User: The target is flavodoxin from Sharpea: MKEKIAIVYFSHTGNTKQAAKKLQREVGGDLIEIRKRRPYRSSQRMMVIRAILDRLSGSLPALSEIPHIKDYDKVYLGFPIWCGRCPQIIISFAKLSDLYTGTIIPFYTSGGSLAGNSQAKLQRIYKHACVEEPINMNKKTQ

The starting design is an 82-residue minibinder: SLEAERREFVELLREQPEEILERFREVMIEANRARGGSDEDEDTELFRPENLRTEAGRERAFDVYVKWYADPAANAFLEFFQ

The two are predicted to dock like this:
Amino acid sequence: MKEKIAIVYFSHTGNTKQAAKKLQREVGGDLIEIRKRRPYRSSQRMMVIRAILDRLSGSLPALSEIPHIKDYDKVYLGFPIWCGRCPQIIISFAKLSDLYTGTIIPFYTSGGSLAGNSQAKLQRIYKHACVEEPINMNKKTQ
Amino acid sequence: SLEAERREFVELLREQPEEILERFREVMIEANRARGGSDEDEDTELFRPENLRTEAGRERAFDVYVKWYADPAANAFLEFFQ
Repeated sequence: MKEKIAIVYFSHTGNTKQAAKKLQREVGGDLIEIRKRRPYRSSQRMMVIRAILDRLSGSLPALSEIPHIKDYDKVYLGFPIWCGRCPQIIISFAKLSDLYTGTIIPFYTSGGSLAGNSQAKLQRIYKHACVEEPINMNKKTQ
Repeated sequence: SLEAERREFVELLREQPEEILERFREVMIEANRARGGSDEDEDTELFRPENLRTEAGRERAFDVYVKWYADPAANAFLEFFQ
């Protein structure tokens, strides 16, 4: 039986999206983008203010739709790293999918930073899954 | 509309406790630095919590936010921070 693979990612400037597409060409699977929920009628710059205030207060950002990963054997989880941190929206997704029991393979893009404590942080959330060492996709995205 | 955004901004900041407003001020100072602004820029003072406690102060701070959000470097920083 073939492994059912999802490639779930969040991208800010498009770099992680390109990395996710390249990874999909290599491993296959369903490509699924995580997006922050926009309040009805809030402008882009007001959504930025809301997100900043949420981060400062420790509130986790809401997703527009929650990718359902229960039935995937393997999930590549992609995000940008800036200043060595996993974005809060990835933490939101992880907490909403924390019953997942398969394999989580993080991948990242950055301006030179490494993944930091992202593997450990994700493993603390995904108590029933195996979180593998993050893949650096910078060279693969050019 | 701009007026709808102003009302939303004013209300959102009114709801924040002082410790959050102080941290928000720090973010706005970094956004100013990203656009090449001086730490002594008078517009940065509009983000002091005591200014943000008043509706008029929050309205003036909104005008500064709109100006800084239009700058590509400050915009990139603010969107990255979230």

Where do they meet?

Advisor: Mostly along the target helix from Gln44 to Ser57. Binder Glu5 and Glu8 form salt bridges with target Arg45 and Arg50, while binder Phe9, Leu13, Phe24 and Val27 cover a hydrophobic strip made of target Met46, Ile49, Ile52, Leu53 and Leu56. The binder's C-terminal tail reaches the target loops bearing His12, Trp82 and Cys83. Every structure and outcome here is a computational prediction, not a measurement.

User: Is binding lower or higher after the binder mutations Phe80Trp/Phe81Ser?

Advisor: Neither; it is predicted to be essentially the same. In the tail, Trp80 keeps target Cys83 but loses Trp82. Ser81 gives up packing against target Arg55 and Leu56, yet retains Ile52 and a backbone hydrogen bond to Arg55. The starting design remains the current lead.

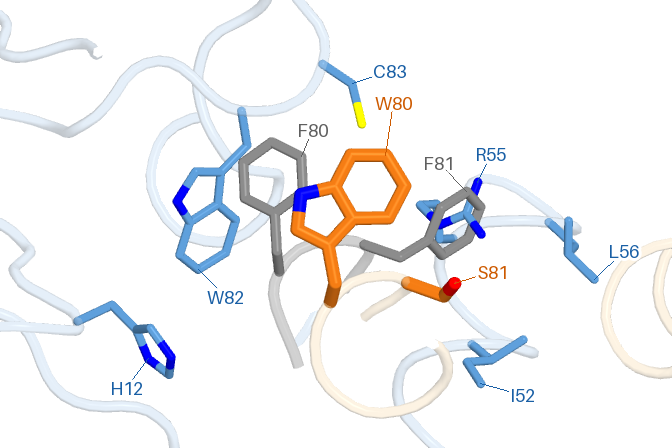
Phe80Trp/Phe81Ser near target Ile52, Arg55, Trp82 and Cys83, with old side chains gray, new ones orange and target residues blue. In every panel, a dashed line is a polar contact in that particular model; the text goes by what most predictions agree on, which may be fewer bonds.

User: Does Glu5Trp/Ile20Val undermine what the current lead does well?

Advisor: Yes, predicted binding is far worse. The mutant cannot be placed reliably, so its contacts are unknown. Tryptophan cannot reproduce Glu5's salt bridge to target Arg45, and valine offers less surface to target Leu56 and Ser57; either could contribute.

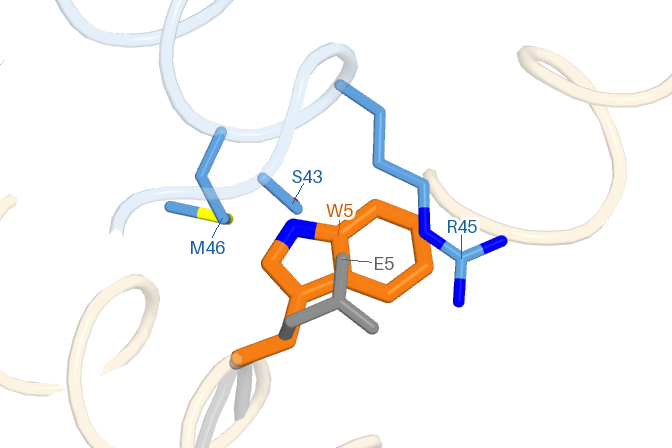
Glu5Trp laid onto the earlier pose, beside target Ser43, Arg45 and Met46.

User: Does Ile20Glu/Glu79Gln bind more tightly or more loosely?

Advisor: Neither; it is expected to bind about as well. Glu20, in helix 2, only grazes target Leu56 and Ser57, where isoleucine packs, and Gln79 keeps target His12 but loses Val48. Those contacts seem dispensable, and the current lead stays.

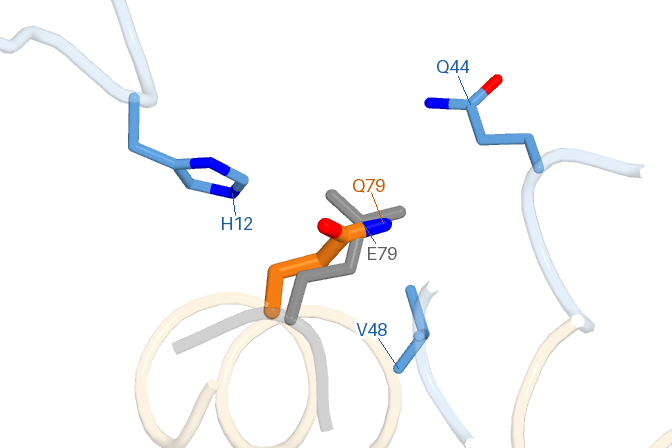
Glu79Gln with target His12, Gln44 and Val48.

User: Does Leu78Phe/Phe81Met make a weaker binder?

Advisor: No, a stronger one by prediction, and it becomes the current lead. The pose shifts: position 78 moves from target Ile52 to Val48, and position 81 leaves target Ile52, Arg55 and Leu56 for Gln44. Binder Phe77 now lies against target Cys83, their backbones hydrogen-bonded, and binder Phe80 gains target Val48. This rearrangement may explain the gain, though neither mutation can be credited alone.

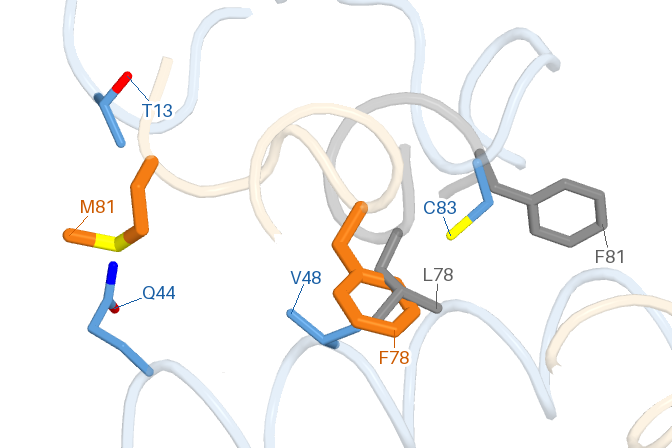
Leu78Phe/Phe81Met, the old binder laid onto the new pose, with target Thr13, Gln44, Val48 and Cys83.

User: Does Phe80Trp, by itself on this new lead, bind less well?

Advisor: Yes, less well in the model. Phe80 nestles among target Met47, Val48, Ala51 and Trp82, whereas tryptophan contacts just Trp82 and Cys83. The pose shifts and binder Phe77 loses its hold on target Cys83. The larger ring, tolerated earlier alongside Phe81Ser, probably fits this tail arrangement poorly.

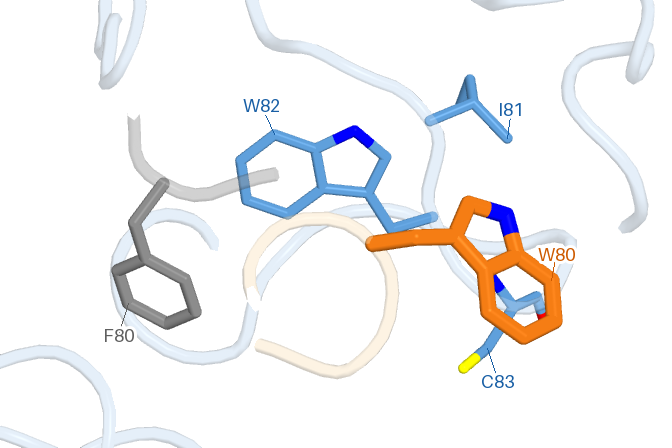
Phe80Trp, the old binder laid onto the new pose, with target Ile81, Trp82 and Cys83.

User: Is binding lower or higher after Ala76Lys?

Advisor: Lower, as computed. Ala76, in helix 6, brushes target Gly111, while lysine finds no stable partner. The binder shifts, separating its Phe77 from target Cys83 and its Phe80 from target Val48. A long side chain may be hard to accommodate here.

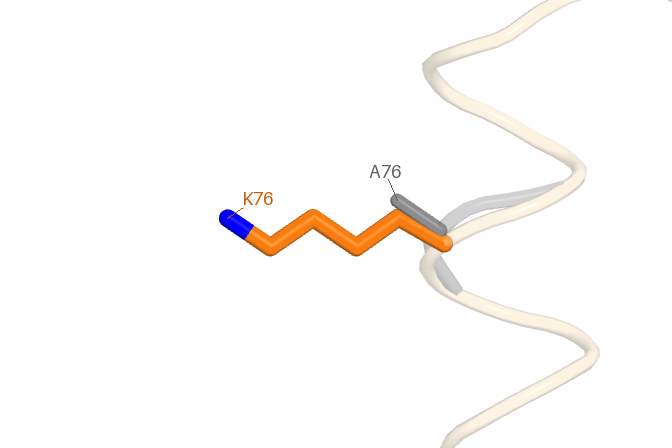
Ala76Lys, the old binder laid onto the new pose, with no target residue near enough to draw.

User: Does Glu5Asn/Glu8Gln undermine the current lead?

Advisor: Yes, severely, according to the prediction. Asn5 hydrogen-bonds to target Ser43 and Arg45, but Gln8 hardly reaches target Met46 and Arg50, and both of helix 1's salt bridges disappear. The pose shifts, also breaking binder Phe77's bond to target Cys83. Neutral amides appear to be poor substitutes for acids opposite these arginines.

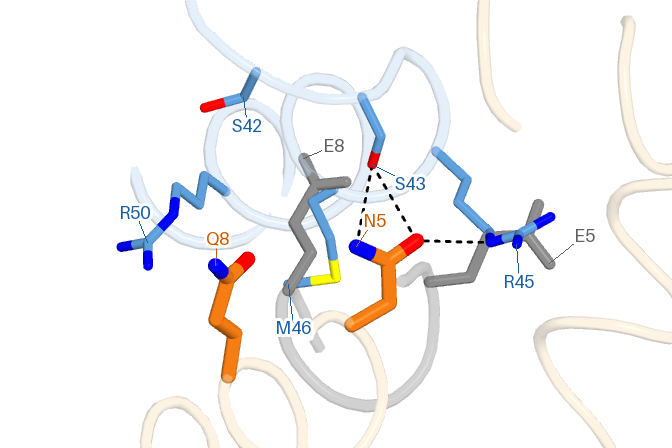
Glu5Asn/Glu8Gln with target Ser42, Ser43, Arg45, Met46 and Arg50.

User: Does Leu13Phe/Gln16Ile bind more tightly or more loosely?

Advisor: More loosely, the model suggests. Phe13 keeps target Leu53 and adds Ile49, while Ile16, in the loop after helix 1, largely loses glutamine's contact with Leu53. Binder Leu12 picks up that same target residue, so the contacts do not readily explain the decline.

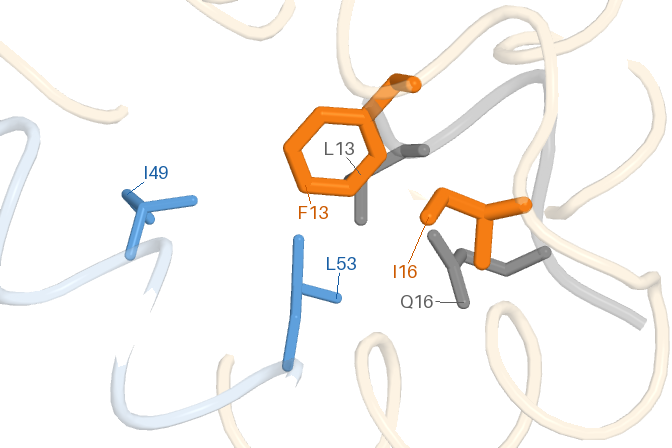
Leu13Phe/Gln16Ile with target Ile49 and Leu53.

User: Does Glu5Asp/Met81Arg weaken binding?

Advisor: No, it is predicted to strengthen it, and both mutations are carried forward. The shorter Asp5 preserves the salt bridge to target Arg45 and the hydrogen bond to Ser43. Arg81 trades methionine's packing against target Gln44 for backbone hydrogen bonds to target Thr13 and Asn15, although binder Gln82 loses its own to Asn15. Better tail anchoring is plausible, but the two mutations' effects are not separated here.

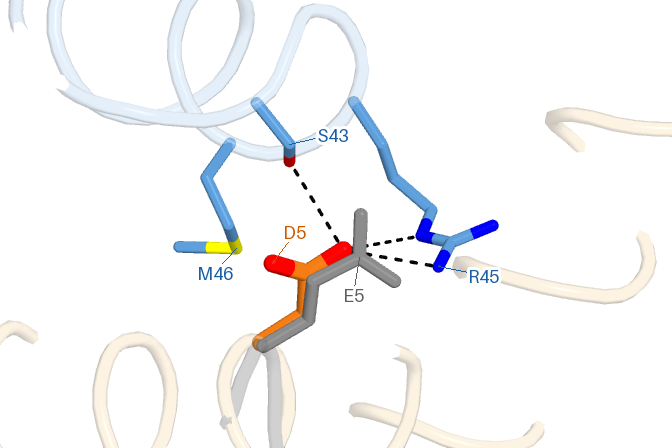
Glu5Asp with target Ser43, Arg45 and Met46.

User: Does the Tyr69His mutant bind less well than the current lead?

Advisor: No, just as well by prediction. Either ring rests against target Arg45 from helix 5, so the smaller one seems sufficient. Tyr69 stays.

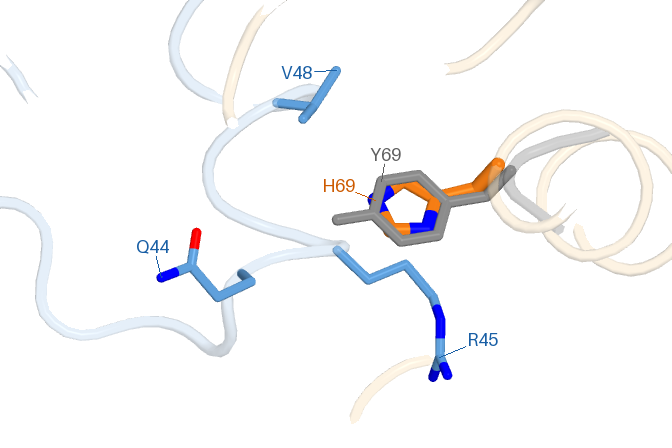
Tyr69His with target Gln44, Arg45 and Val48.

User: Is binding lower or higher after Glu8Lys/Phe9Gly?

Advisor: Far lower, as modelled, and no dependable pose emerges. Lysine puts a positive charge where Glu8 pairs with target Arg50. Glycine removes the ring covering target Met46 and Ile49 and may destabilize helix 1. Any of these effects could be responsible.

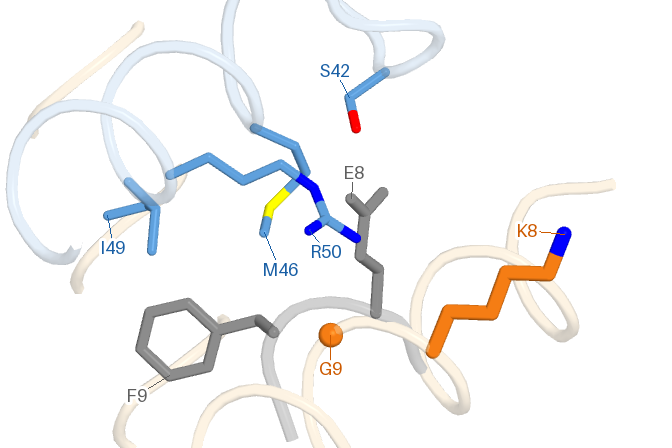
Glu8Lys/Phe9Gly laid onto the earlier pose, beside target Ser42, Met46, Ile49 and Arg50.

User: Does Glu8Ala/Leu12Glu undermine the interface?

Advisor: No, its computed binding keeps pace, without displacing the current lead. Ala8 retains target Met46 but loses the bonds to Ser42 and Arg50. One helical turn along, Glu12 replaces leucine's packing against target Arg50 with a salt bridge. This suggests the acid can be supplied from either position.

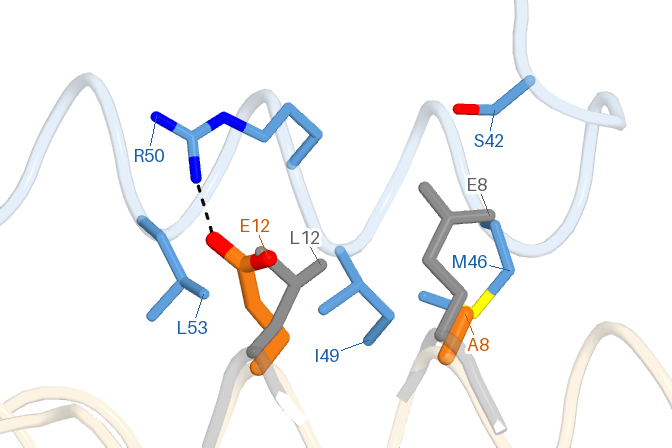
Glu8Ala/Leu12Glu with target Ser42, Met46, Arg50 and Leu53.

User: Does Ala76Leu bind more tightly or more loosely?

Advisor: More loosely, by prediction. Leucine packs against target Cys83 instead of skimming Gly111, and binder Arg81 loses its backbone bond to target Asn15. Since lysine also fares worse here, size looks a likelier problem than charge.

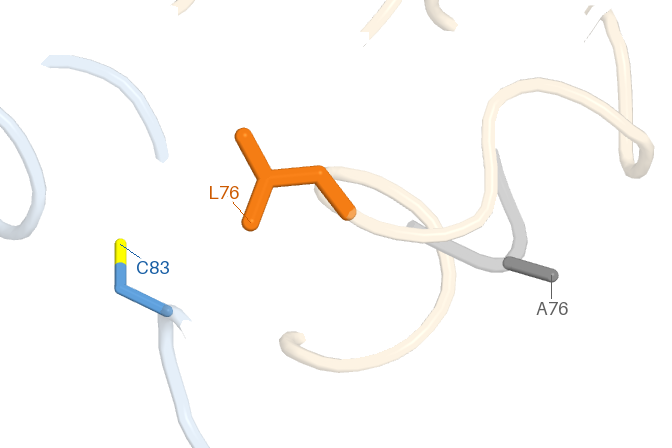
Ala76Leu, the old binder laid onto the new pose, with target Cys83.

User: Does Glu79Gly make a weaker binder?

Advisor: No, it is predicted to be much stronger, and becomes the current lead. Glu79 scarcely meets target Trp82, whereas Gly79 makes a backbone hydrogen bond to it. Binder Ala76 and Gln82 also settle against target Gly111, and binder Tyr69 against target Val48. Glycine allows backbone angles that other residues disfavor, which may let the tail follow the target's loops more closely.

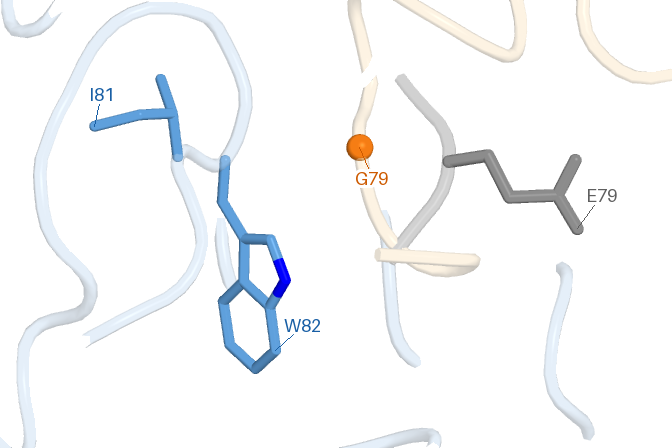
Glu79Gly with target Ile81 and Trp82.

User: Does Val27Phe/Tyr69Gln bind less well?

Advisor: Yes, far less well in the model. Phe27 keeps valine's contacts with target Ile52, Leu56 and Cys83 and adds Arg55 and Arg85. Gln69 hydrogen-bonds to target Arg45 but loses Val48. Meanwhile binder Phe78 parts from target Cys83, and binder Phe80 from target His12. Bulk at 27 might disturb the tail, but with several contacts gained and two mutations together, the cause is uncertain.

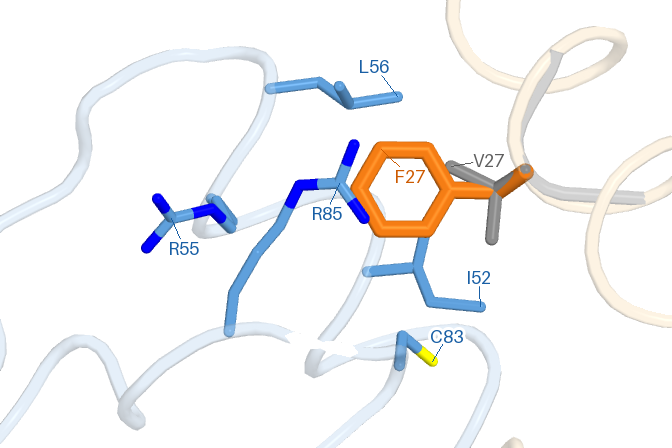
Val27Phe with target Ile52, Arg55, Leu56, Cys83 and Arg85.

User: Is binding lower or higher after Tyr65His/Arg81Lys?

Advisor: Neither; the prediction is essentially unchanged, and the current lead stays. His65 reproduces tyrosine's hydrogen bond to the backbone of target Arg45 and its packing against Arg45, Val48 and Ile49. Lys81 lacks the backbone bonds to target Thr13 and Asn15, so these seem unnecessary in this design.

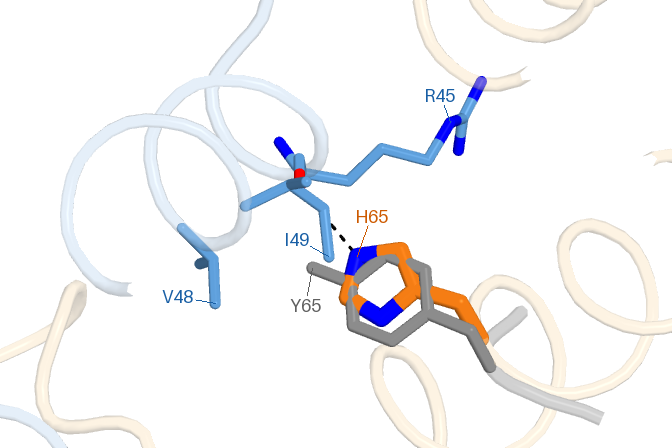
Tyr65His with target Arg45, Val48 and Ile49.

User: Does Phe80Leu/Gln82Met undermine what the tail does well?

Advisor: No, it is expected to keep pace, though it is not carried forward. Leu80 holds target Met47, Val48 and Trp82 while losing His12 and Ala51, so a ring appears optional. Met82, like glutamine, lies against target Ser110 and Gly111 and keeps the backbone bond to Thr13.

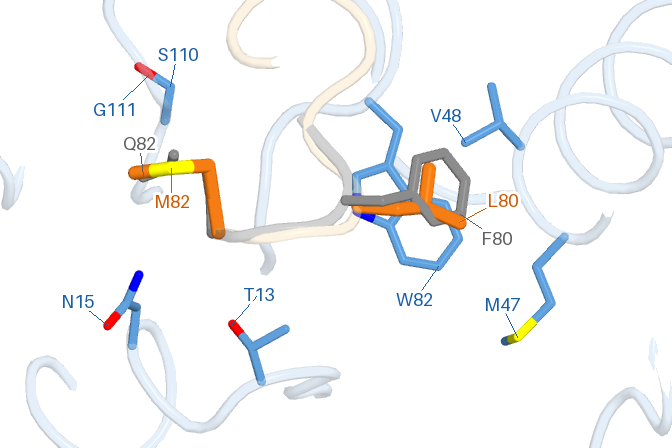
Phe80Leu/Gln82Met with target Thr13, Met47, Val48, Trp82, Ser110 and Gly111.

User: Does Asp5Glu/Glu18Pro bind more tightly or more loosely?

Advisor: Neither; modelled binding is about equal, leaving the current lead in place. Either acid at position 5 bonds to target Ser43 and Arg45, suggesting charge matters more than length. Position 18, in helix 2, has no lasting target contact as glutamate or proline.

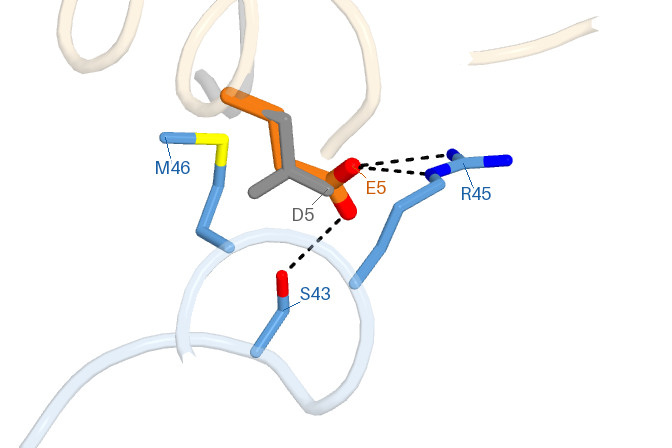
Asp5Glu with target Ser43, Arg45 and Met46.

User: Which design comes out best overall?

Advisor: The one carrying Glu5Asp/Leu78Phe/Glu79Gly/Phe81Arg, which is predicted to bind far better than the start, with a confidently modelled interface. Its sequence is: SLEADRREFVELLREQPEEILERFREVMIEANRARGGSDEDEDTELFRPENLRTEAGRERAFDVYVKWYADPAANAFFGFRQ

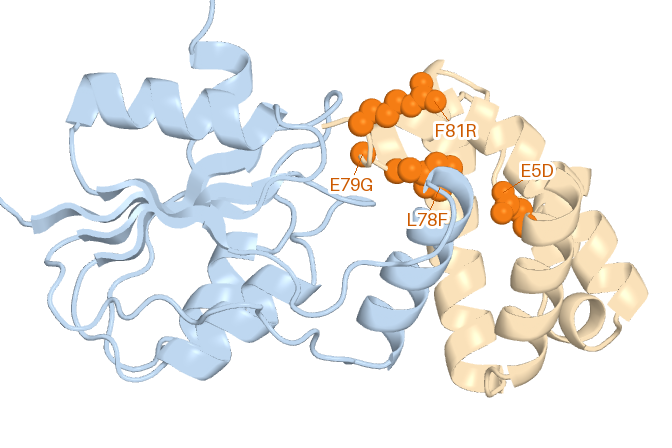
The whole final complex, target pale blue and binder pale orange, with side chains that differ from the start as orange spheres.

User: What does this target want from a binder?

Advisor: The predictions favor acids on helix 1 facing target Arg45 and Arg50: aspartate or glutamate at binder position 5, and glutamate at 8 or, alternatively, 12. Beside them, binder Phe9, Leu13, Phe24 and Val27 cover the hydrophobic face of the target helix. Rings at binder positions 65 and 69 lie against target Arg45, and tyrosine or histidine serves at either.

At the C-terminal end, they favor a binder backbone that hydrogen-bonds to target Trp82 and Cys83. That goes with a small alanine at 76, phenylalanines at 77 and 78, and especially glycine at 79, the only large gain traceable to a single mutation. Position 80 suits phenylalanine or leucine against target Met47, Val48 and Trp82, while 81 and 82 accept some variety.

They disfavor long side chains at 76 and tryptophan at 80 in the rearranged tail. Other liabilities appear only as pairs: Glu5Asn/Glu8Gln, Glu5Trp/Ile20Val and Glu8Lys/Phe9Gly, which all remove an acid without replacing it, and Leu13Phe/Gln16Ile and Val27Phe/Tyr69Gln, in which a larger side chain reaches more of the target yet predicted binding falls.